Q: The target is a winged helix-turn-helix transcriptional regulator from Streptomyces, with this sequence: MRDPAESDAQRRARLARWPGLLHRRTHGRHRHDEQHRHDHSQDRFISHQCRYALRILRREWVTDILEVLAAGPIQYGALLQAVRDRTPDPQHPSEQRYIQDSVLNRTLNKLRDEALVLRDREERFPYHTTYRITVAGRQLLDALGPLASWSEQHQGL

The starting minibinder is: SYEERAEEILPDLDGNEKEEAAALLDAVRKGEATPEEVEARLEDLESQAEAYAESDDDDDSEYDRTTANVLRAAIRIIRKAIQ

Predicted complex (target, then binder):
């Protein structure tokens, strides 16, 4: 089993032995470049400030997953079902599209890589796992509230 | 290839489904799981491997293909371990 105190750098080094297992990073550039850009820009352009978050949020199902996790810790099978339960479009019930296992797994792995979601595993077989949202994940979700309000008002026109 | 190196890769797996396979093999080696429990979990892992193999997401095709290959190799190792 992996060392529970493993850092992100240690995880990346461990996975580098196996080409193709590292998830593509939304933010794959050096941290120094990001830090210098943000400090120098002094938060003047929303487009630049939001670029990282928008890349994450563009992935299908991310907001649905975060909202389900915001209600509390949940096991994988229940999470899959909860996200699927949010899918039905009342206007087009025969055209429902449900999240696939591979998509949920990839998206959870990505959200774990970005420290928006945690996976807690029990120490004893059958090793039940529980997913939960982090403070950063809750903050990202909360930041969407004003945008959701804007969207509802704009569509009402 | 991942198939040839599966026993090396299992302890290093990351990602939800890969961690499940590694944990299952560990439980088998420690005698903590019955053959019925192991077979049920292997059927779940095989379904996940098939979903990755059949995925048509161009943006993640290398990840999907690699994940399917790793899972299939892990399943073989675990089945061998319960024989």
């Amino acid at each position: 089993m992996r060392d529970p105190a493993e850092s992100d750098a240690q995880r990346r080094a461990r996975l580098a032995r196996w080409p193709g297992l590292l998830h593509r990073r939304t933010h794959g550039r050096h941290r120094h470049d990001e830090q210098h850009r943000h400090d120098h820009s002094q938060d003047r352009f929303i487009s630049h400030q939001c670029r990282y978050a928008l890349r994450i949020l563009r992935r299908e199902w991310v907001t649905d997953i975060l909202e389900v996790l915001a209600a509390g810790p949940i096991q994988y099978g229940a999470l899959l079902q909860a996200v699927r339960d949010r899918t039905p479009d009342p206007q087009h019930p025969s055209e429902q599209r449900y999240i696939q296992d591979s998509v949920l797994n990839r998206t959870l792995n990505k959200l774990r890589d970005e420290a928006l979601v945690l996976r807690d595993r029990e120490e004893r077989f059958p090793y039940h796992t529980t997913y939960r949202i982090t403070v950063a994940g809750r903050q990202l979700l909360d930041a969407l509230g004003p945008l959701a309000s804007w969207s509802e008002q704009h569509q009402g026109l | 290839s991942y198939e040839e190196r599966a026993e090396e890769i299992l302890p290093d797996l990351d990602g939800n489904e890969k961690e499940e396979a590694a944990a299952l093999l560990d439980a088998v080696r420690k005698g903590e799981a019955t053959p019925e429990e192991v077979e049920a979990r292997l059927e779940d892992l095989e379904s996940q491997a098939e979903a990755y193999a059949e995925s048509d997401d161009d943006d993640d095709s290398e990840y999907d293909r690699t994940t399917a290959n790793v899972l299939r190799a892990a399943i073989r190792i675990i089945r061998k371990a319960i024989q």

A: All the structures and outcomes that follow are computed predictions, and none has been tested by experiment.

Q: What does Arg41Ile, in the binder's third helix, do in the first trial?

A: It is predicted to be damaging. Arg41 donates a hydrogen bond to the backbone of Pro126, in a target loop. Isoleucine has no side-chain donor, and the variant cannot be placed confidently on the target. The starting design may depend on that bond, and it remains the current lead.

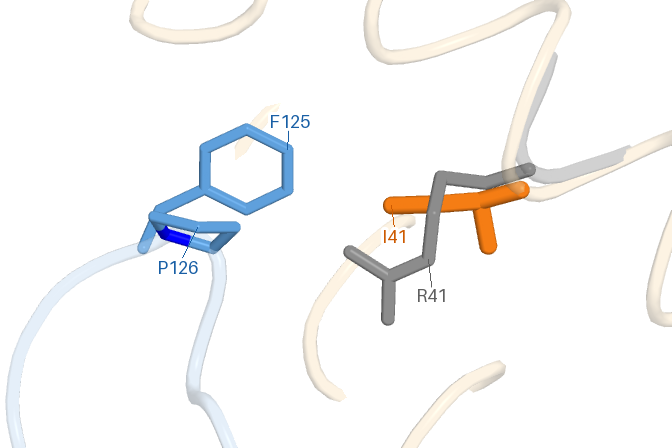
Arg41Ile overlaid on the earlier pose near target Phe125 and Pro126, with the old side chain gray, the new one orange and target residues blue. Throughout, dashed lines are the polar contacts of just the one model drawn; the text follows the consensus of the predictions, so the two can differ.

Q: How about Glu20Asp in the second helix, with Ala51Ser + Tyr52Phe in the third?

A: Together they are predicted to stabilize the complex, and all three are carried forward. The shorter Asp20 keeps the salt bridge to target Arg119. Where Ala51 only grazes target Ser102, serine adds a hydroxyl and hydrogen bonds to that residue's backbone. Tyr52 lies against target Ser102 and Arg106, while Phe52, lacking the hydroxyl, lies against Ser102 and Asn105.

The binder also shifts: its Asn16 gains packing against target Asn109, and its Tyr2, Arg5 and Ile9 leave target Trp18. No single substitution can be given the credit.

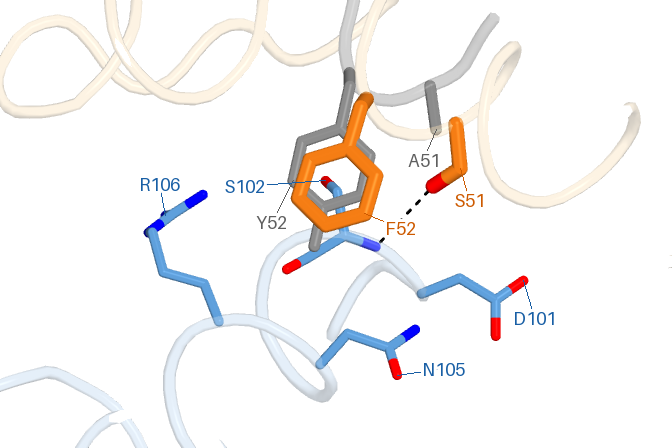
Tyr52Phe and Ala51Ser beside target Asp101, Ser102, Asn105 and Arg106.

Q: What comes of Asp20Asn + Ala33Phe, the latter in the loop after the second helix?

A: This pair ranks far lower than the current lead and is dropped, with no reliable binding mode emerging. Asparagine resembles Asp20 in shape but lacks the charge for its salt bridge to target Arg119. Ala33 rests against target Phe125, where an added ring might not fit. Either change could be responsible.

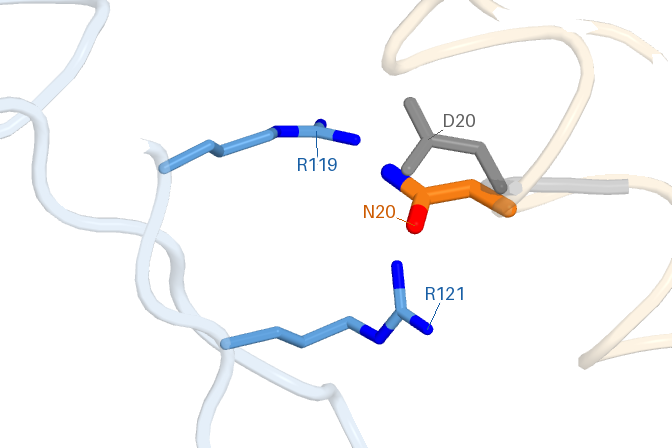
Asp20Asn overlaid on the earlier pose near target Arg119 and Arg121.

Q: And Ser55Val, in the loop after the third helix?

A: It is expected to hurt, so serine stays. Ser55 makes only glancing contact with target Gln100, Ser102 and Arg106, and the valine variant's position is uncertain. A branched, nonpolar side chain may suit these polar surroundings poorly, or restrict the loop, but such light contacts don't settle the cause.

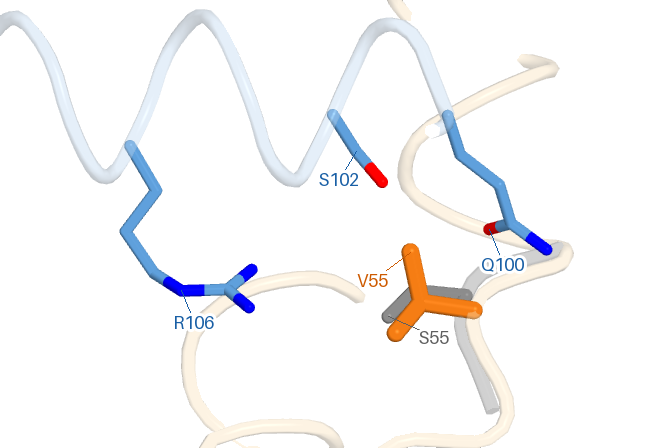
Ser55Val overlaid on the earlier pose near target Gln100, Ser102 and Arg106.

Q: What does the trial of Ala27Ile, in the second helix, show?

A: The substitution is predicted to be severely damaging and is discarded. Ala27 nestles against the rings of target Phe125 and Tyr127, and with isoleucine no convincing complex forms. Although a hydrophobic side chain suits aromatic neighbors chemically, there is probably room here for little more than a methyl group.

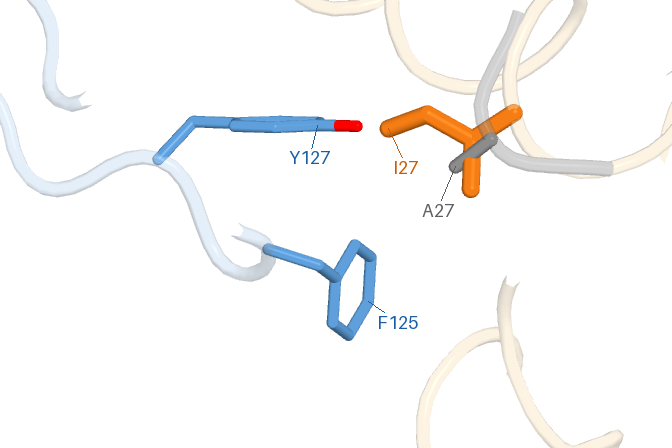
Ala27Ile overlaid on the earlier pose near target Phe125 and Tyr127.

Q: How does Asn16Gln fare, at the start of the second helix?

A: It is predicted to be tolerated, ranking about level with the current lead, and is not adopted. Asn16 hydrogen bonds to target Asn109, Arg112 and Tyr131. The longer glutamine keeps Asn109 and the packing against Arg119, but trades the other partners for Asn105.

The pose moves as well. The binder's first helix returns to target Trp18, while binder Glu32 loses its hydrogen bond to target Tyr127 and binder Asp60 its salt bridge to target Arg59. Gains and losses appear to cancel.

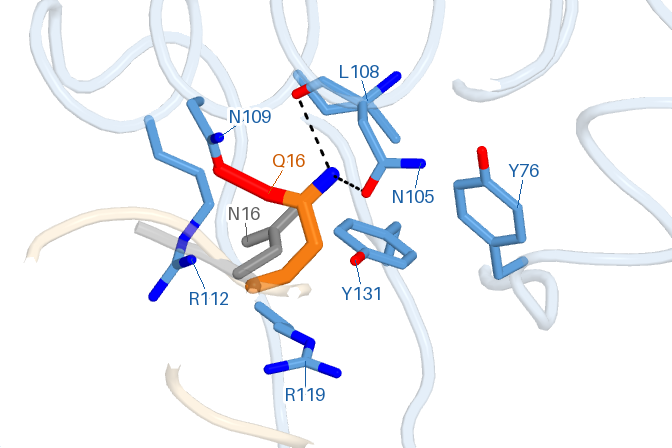
Asn16Gln, with the old binder overlaid on the new pose, near target Asn105, Asn109, Arg112, Arg119 and Tyr131.

Q: What happens with Asn16Tyr + Ser51Thr + Phe52Ile?

A: The combination is predicted to destabilize the complex greatly, and none of it is kept. With no dependable pose, the reasons are guesses. Tyrosine puts a large ring where Asn16 hydrogen bonds around target Asn109. Threonine adds a methyl beside Ser51's bond to target Ser102, and isoleucine removes the flat ring that lies on target Ser102 and Asn105. Both of these replacements also branch near the backbone, which helices tend to disfavor.

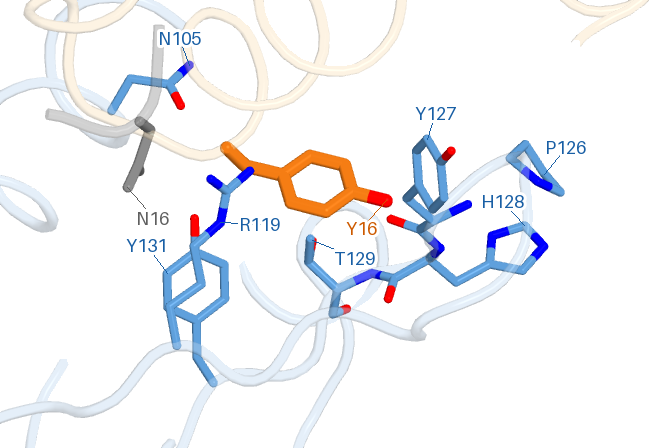
Asn16Tyr overlaid on the earlier pose near target Asn105, Arg119, Tyr127 and Tyr131.

Q: Next is Glu17Ser + Ala27Glu in the second helix, with Asp60Glu in the loop before the fourth. What is the result?

A: It ranks far lower, so the current lead stands. Serine may be too short to replace Glu17's hydrogen bond to target Asn109. Glutamate at 27 brings bulk and charge against target Phe125 and Tyr127, where isoleucine already fares badly. Glu60 keeps the charge that pairs Asp60 with target Arg59 and Arg106, but changes its reach. Position 27 is a reasonable suspect, though the variant has no clear placement and the effects cannot be separated.

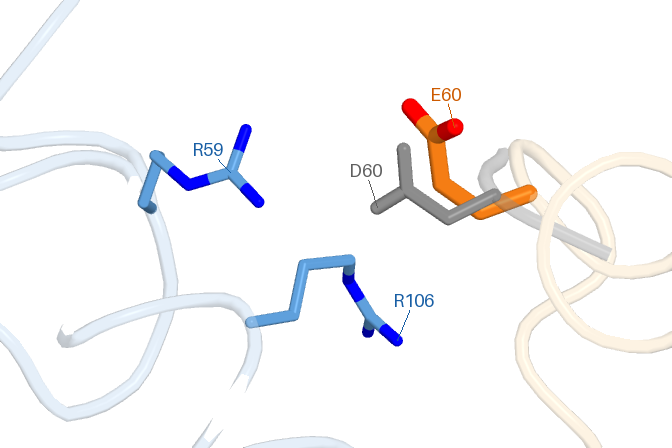
Asp60Glu overlaid on the earlier pose near target Arg59 and Arg106.

Q: What about Gly15Asn, in the loop before the second helix?

A: The prediction is that it hurts, and glycine is retained. Gly15 just brushes target Asn109, so the contacts say little about why the variant's docking becomes doubtful. Glycine's backbone freedom may help this turn position the residues that follow.

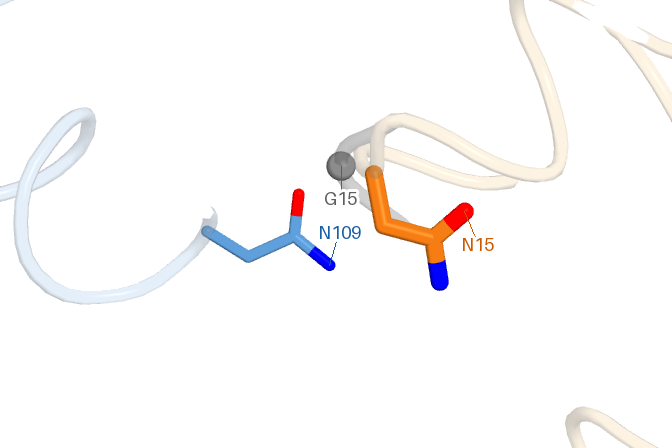
Gly15Asn beside target Asn109.

Q: How does the second helix take Glu19Arg?

A: This substitution is expected to hurt badly and is rejected. Glu19 forms salt bridges with target Arg112, Arg119 and Arg121. Reversing its charge places an arginine among other arginines, and the likely repulsion would explain why no trustworthy arrangement is found.

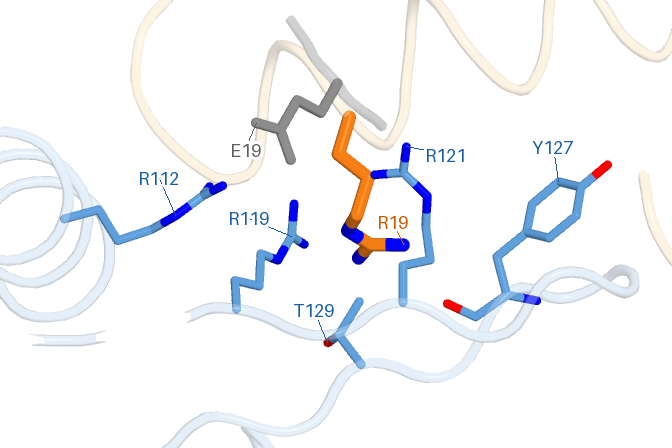
Glu19Arg overlaid on the earlier pose near target Arg112, Arg119 and Arg121.

Q: What is the effect of Gln48Leu, in the third helix?

A: Leucine is predicted to be advantageous and joins the current lead. Gln48 has no consistent contact with the target, whereas Leu48 packs against target Asp101 and Asn105. Those residues are polar, but their carbon atoms still offer a surface to cover, and leucine suits a helix well.

The binder resettles too, bringing its Asn16 against target Tyr131 and its Glu62 and Thr66 against target Gly20. The gain may reflect both the local packing and this shift.

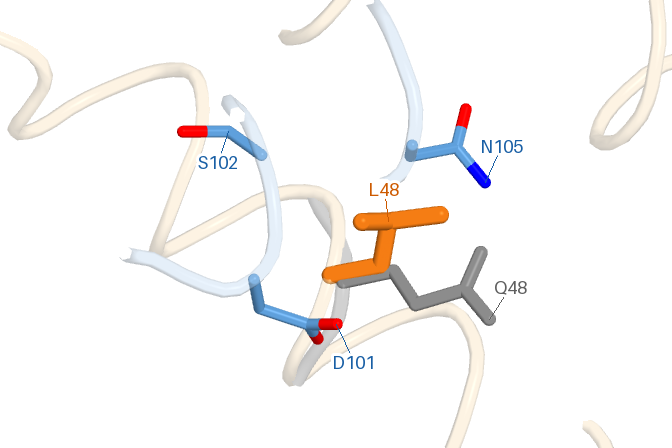
Gln48Leu, with the old binder overlaid on the new pose, near target Asp101, Ser102 and Asn105.

Q: Where does Glu17Asn rank when paired with Asp59Glu, in the loop before the fourth helix?

A: The pair ranks higher, and both substitutions are kept. Glu17 hydrogen bonds to target Asn109, while the shorter, neutral Asn17 bonds to Asn105 instead. Asp59 has no lasting partner on the target, but glutamate, longer by a methylene, reaches target Arg58 and Arg59 to form salt bridges.

Those bridges are an appealing explanation, though neither substitution is tried alone. The improvement comes despite losing the recently gained packing on target Tyr131 and Gly20.

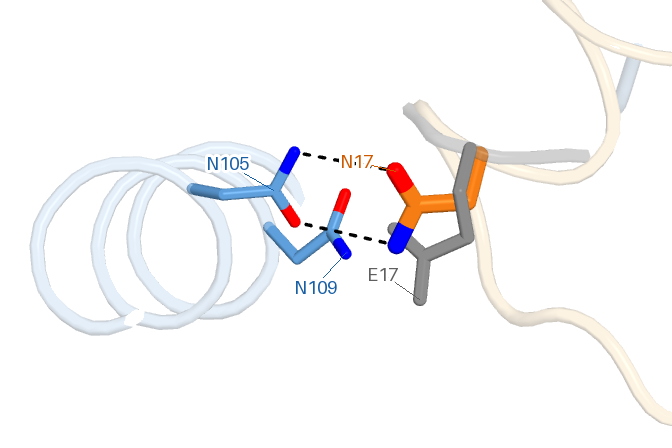
Glu17Asn beside target Asn105 and Asn109.

Q: And Asp64Trp, in the fourth helix?

A: It is predicted to be highly damaging, so aspartate stays. Asp64 makes a salt bridge with target Arg106. Tryptophan removes the charge and adds a very large side chain, leaving the binder without a well-defined position. Lost attraction and crowding could both contribute.

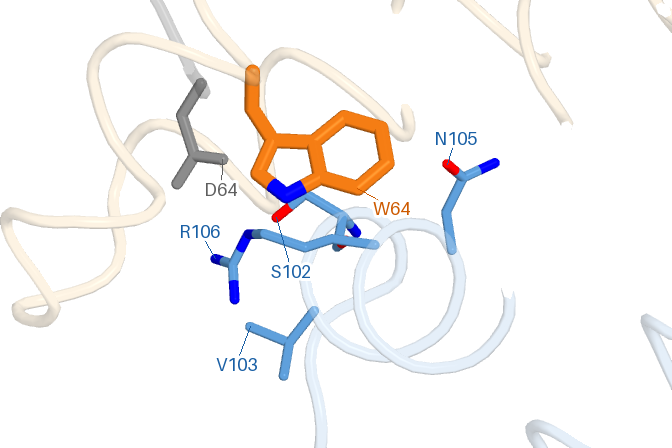
Asp64Trp overlaid on the earlier pose near target Ser102, Val103, Asn105 and Arg106.

Q: What does Glu37Gln, in the third helix, do?

A: It is expected neither to help nor to hurt appreciably, and the current lead is unchanged. Glutamate and glutamine both pack against target Phe125, suggesting that this contact uses the side chain's shape more than its charge. Binder Ala27 loses touch with the same ring at no evident cost.

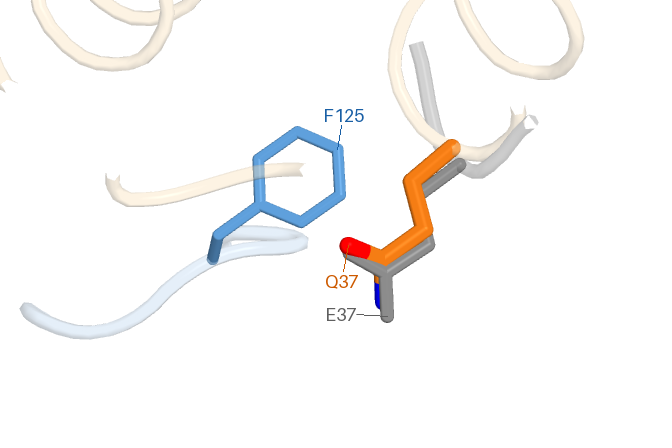
Glu37Gln beside target Phe125.

Q: How does the trial of Asn16Ser come out?

A: Serine is predicted to stabilize the complex and is carried forward. Asn16 hydrogen bonds to target Asn109, Arg112, Tyr131 and the backbone of Asn105. Ser16 still bonds to Asn105 and Asn109 and packs on Arg119, but gives up Arg112 and Tyr131.

The contacts alone therefore don't explain the gain. A compact hydroxyl may simply fit more comfortably, and serine often suits the start of a helix. Since glutamine is tolerated too, small size seems to be at most a preference.

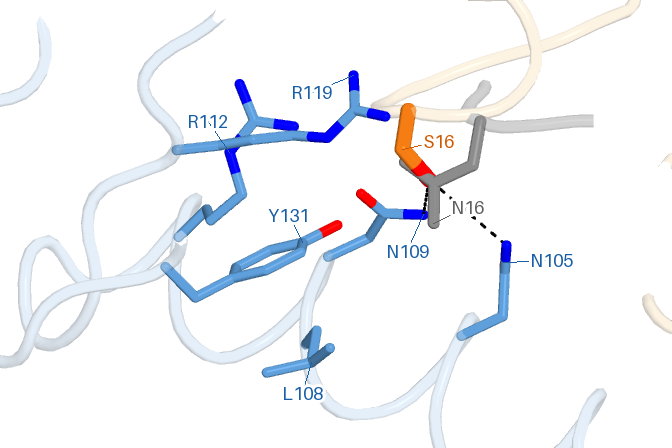
Asn16Ser beside target Asn105, Asn109, Arg112, Arg119 and Tyr131.

Q: What about Asp14Ser + Arg72Ser, in the first loop and the fourth helix?

A: They rank about the same as the current lead and are not taken up. Position 14 only skims target Asn109 with either side chain, and position 72 has no steady target contact before or after. Elsewhere, binder Arg41 loses its hydrogen bond to target Pro126, with little apparent consequence.

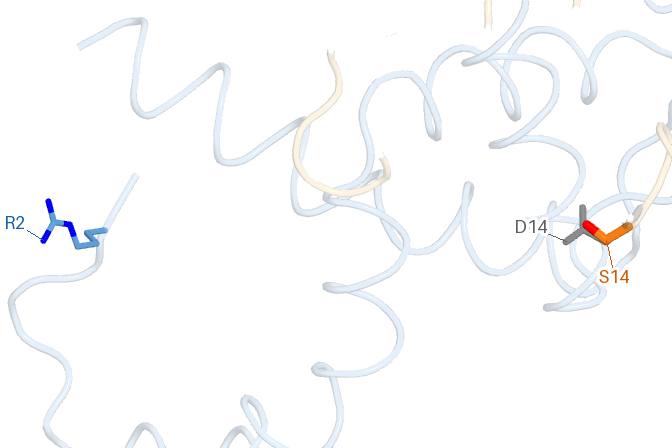
Asp14Ser shown with target Arg2.

Q: What does Arg41Ile do when made on the current lead?

A: This time it is predicted to be tolerated, with no real change in rank, so arginine stays. Isoleucine loses the bond to the backbone of target Pro126 but keeps the packing on Phe125. Binder Ser16 also loses its bond to target Asn105.

The same substitution is damaging in the starting design. Plausibly, the contacts acquired since then hold the binder well enough to make the Pro126 bond dispensable.

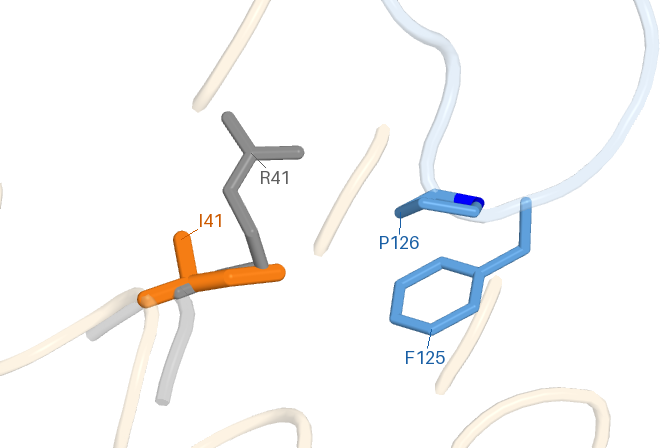
Arg41Ile beside target Phe125 and Pro126.

Q: And Asp14Ser + Glu37Gln together?

A: The pair is predicted to leave stability essentially unchanged and is not kept. Ser14, like aspartate, hardly meets target Asn109, and Gln37 takes over glutamate's packing on target Phe125. Binder Arg41 loses contact with both Phe125 and Pro126, again suggesting that the current lead can manage without it.

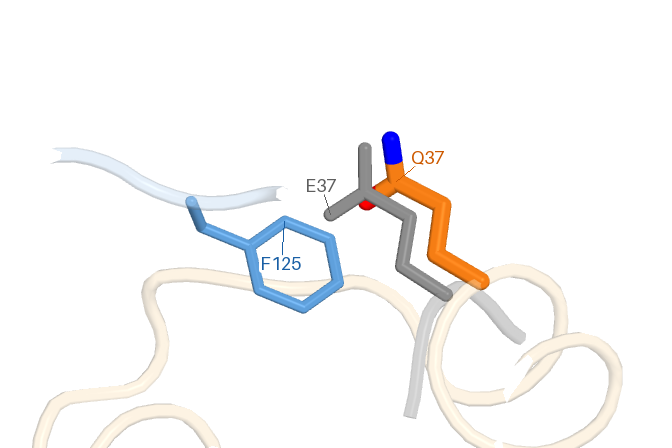
Glu37Gln shown against target Phe125.

Q: Which design is best overall?

A: The one reached in the Asn16Ser trial, which ranks far higher than the start and has a confidently predicted interface. It carries Asn16Ser + Glu17Asn + Glu20Asp + Gln48Leu + Ala51Ser + Tyr52Phe + Asp59Glu.

Its sequence is: SYEERAEEILPDLDGSNKEDAAALLDAVRKGEATPEEVEARLEDLESLAESFAESDDDEDSEYDRTTANVLRAAIRIIRKAIQ

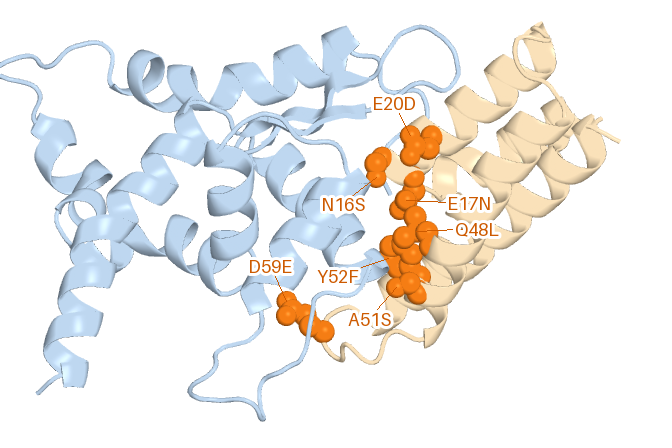
The whole final complex, with the target pale blue, the binder pale orange and side chains that differ from the start as orange spheres.

Q: What does this target want from a binder?

A: The predictions favor acidic side chains facing its arginines. Binder Glu19 pairs with target Arg112 and Arg119, and binder Asp20 with Arg119. Binder Asp57, Glu59, Asp60 and Asp64 together cover target Arg58, Arg59 and Arg106, with binder Tyr63 packing on Arg106.

Along the target helix bearing Asp101, Ser102, Asn105 and Asn109, they favor compact hydrogen-bonding residues at binder positions 16, 17 and 51, with leucine at 48 and phenylalanine at 52 for packing. Some of these are supported only in combination.

Against the target's Phe125 and Tyr127, the favored design has alanines at binder positions 23, 27 and 33, and a hydrogen bond from its Glu32. Position 37 needs no charge, and 41 accepts isoleucine in the improved design.

The predictions argue against reversing the charge at 19, enlarging Ala27, putting tryptophan at 64, and replacing Gly15 with asparagine or Ser55 with valine. Neutralizing Asp20 and placing rings at 16 or 33 also look risky, although those substitutions appear only alongside others.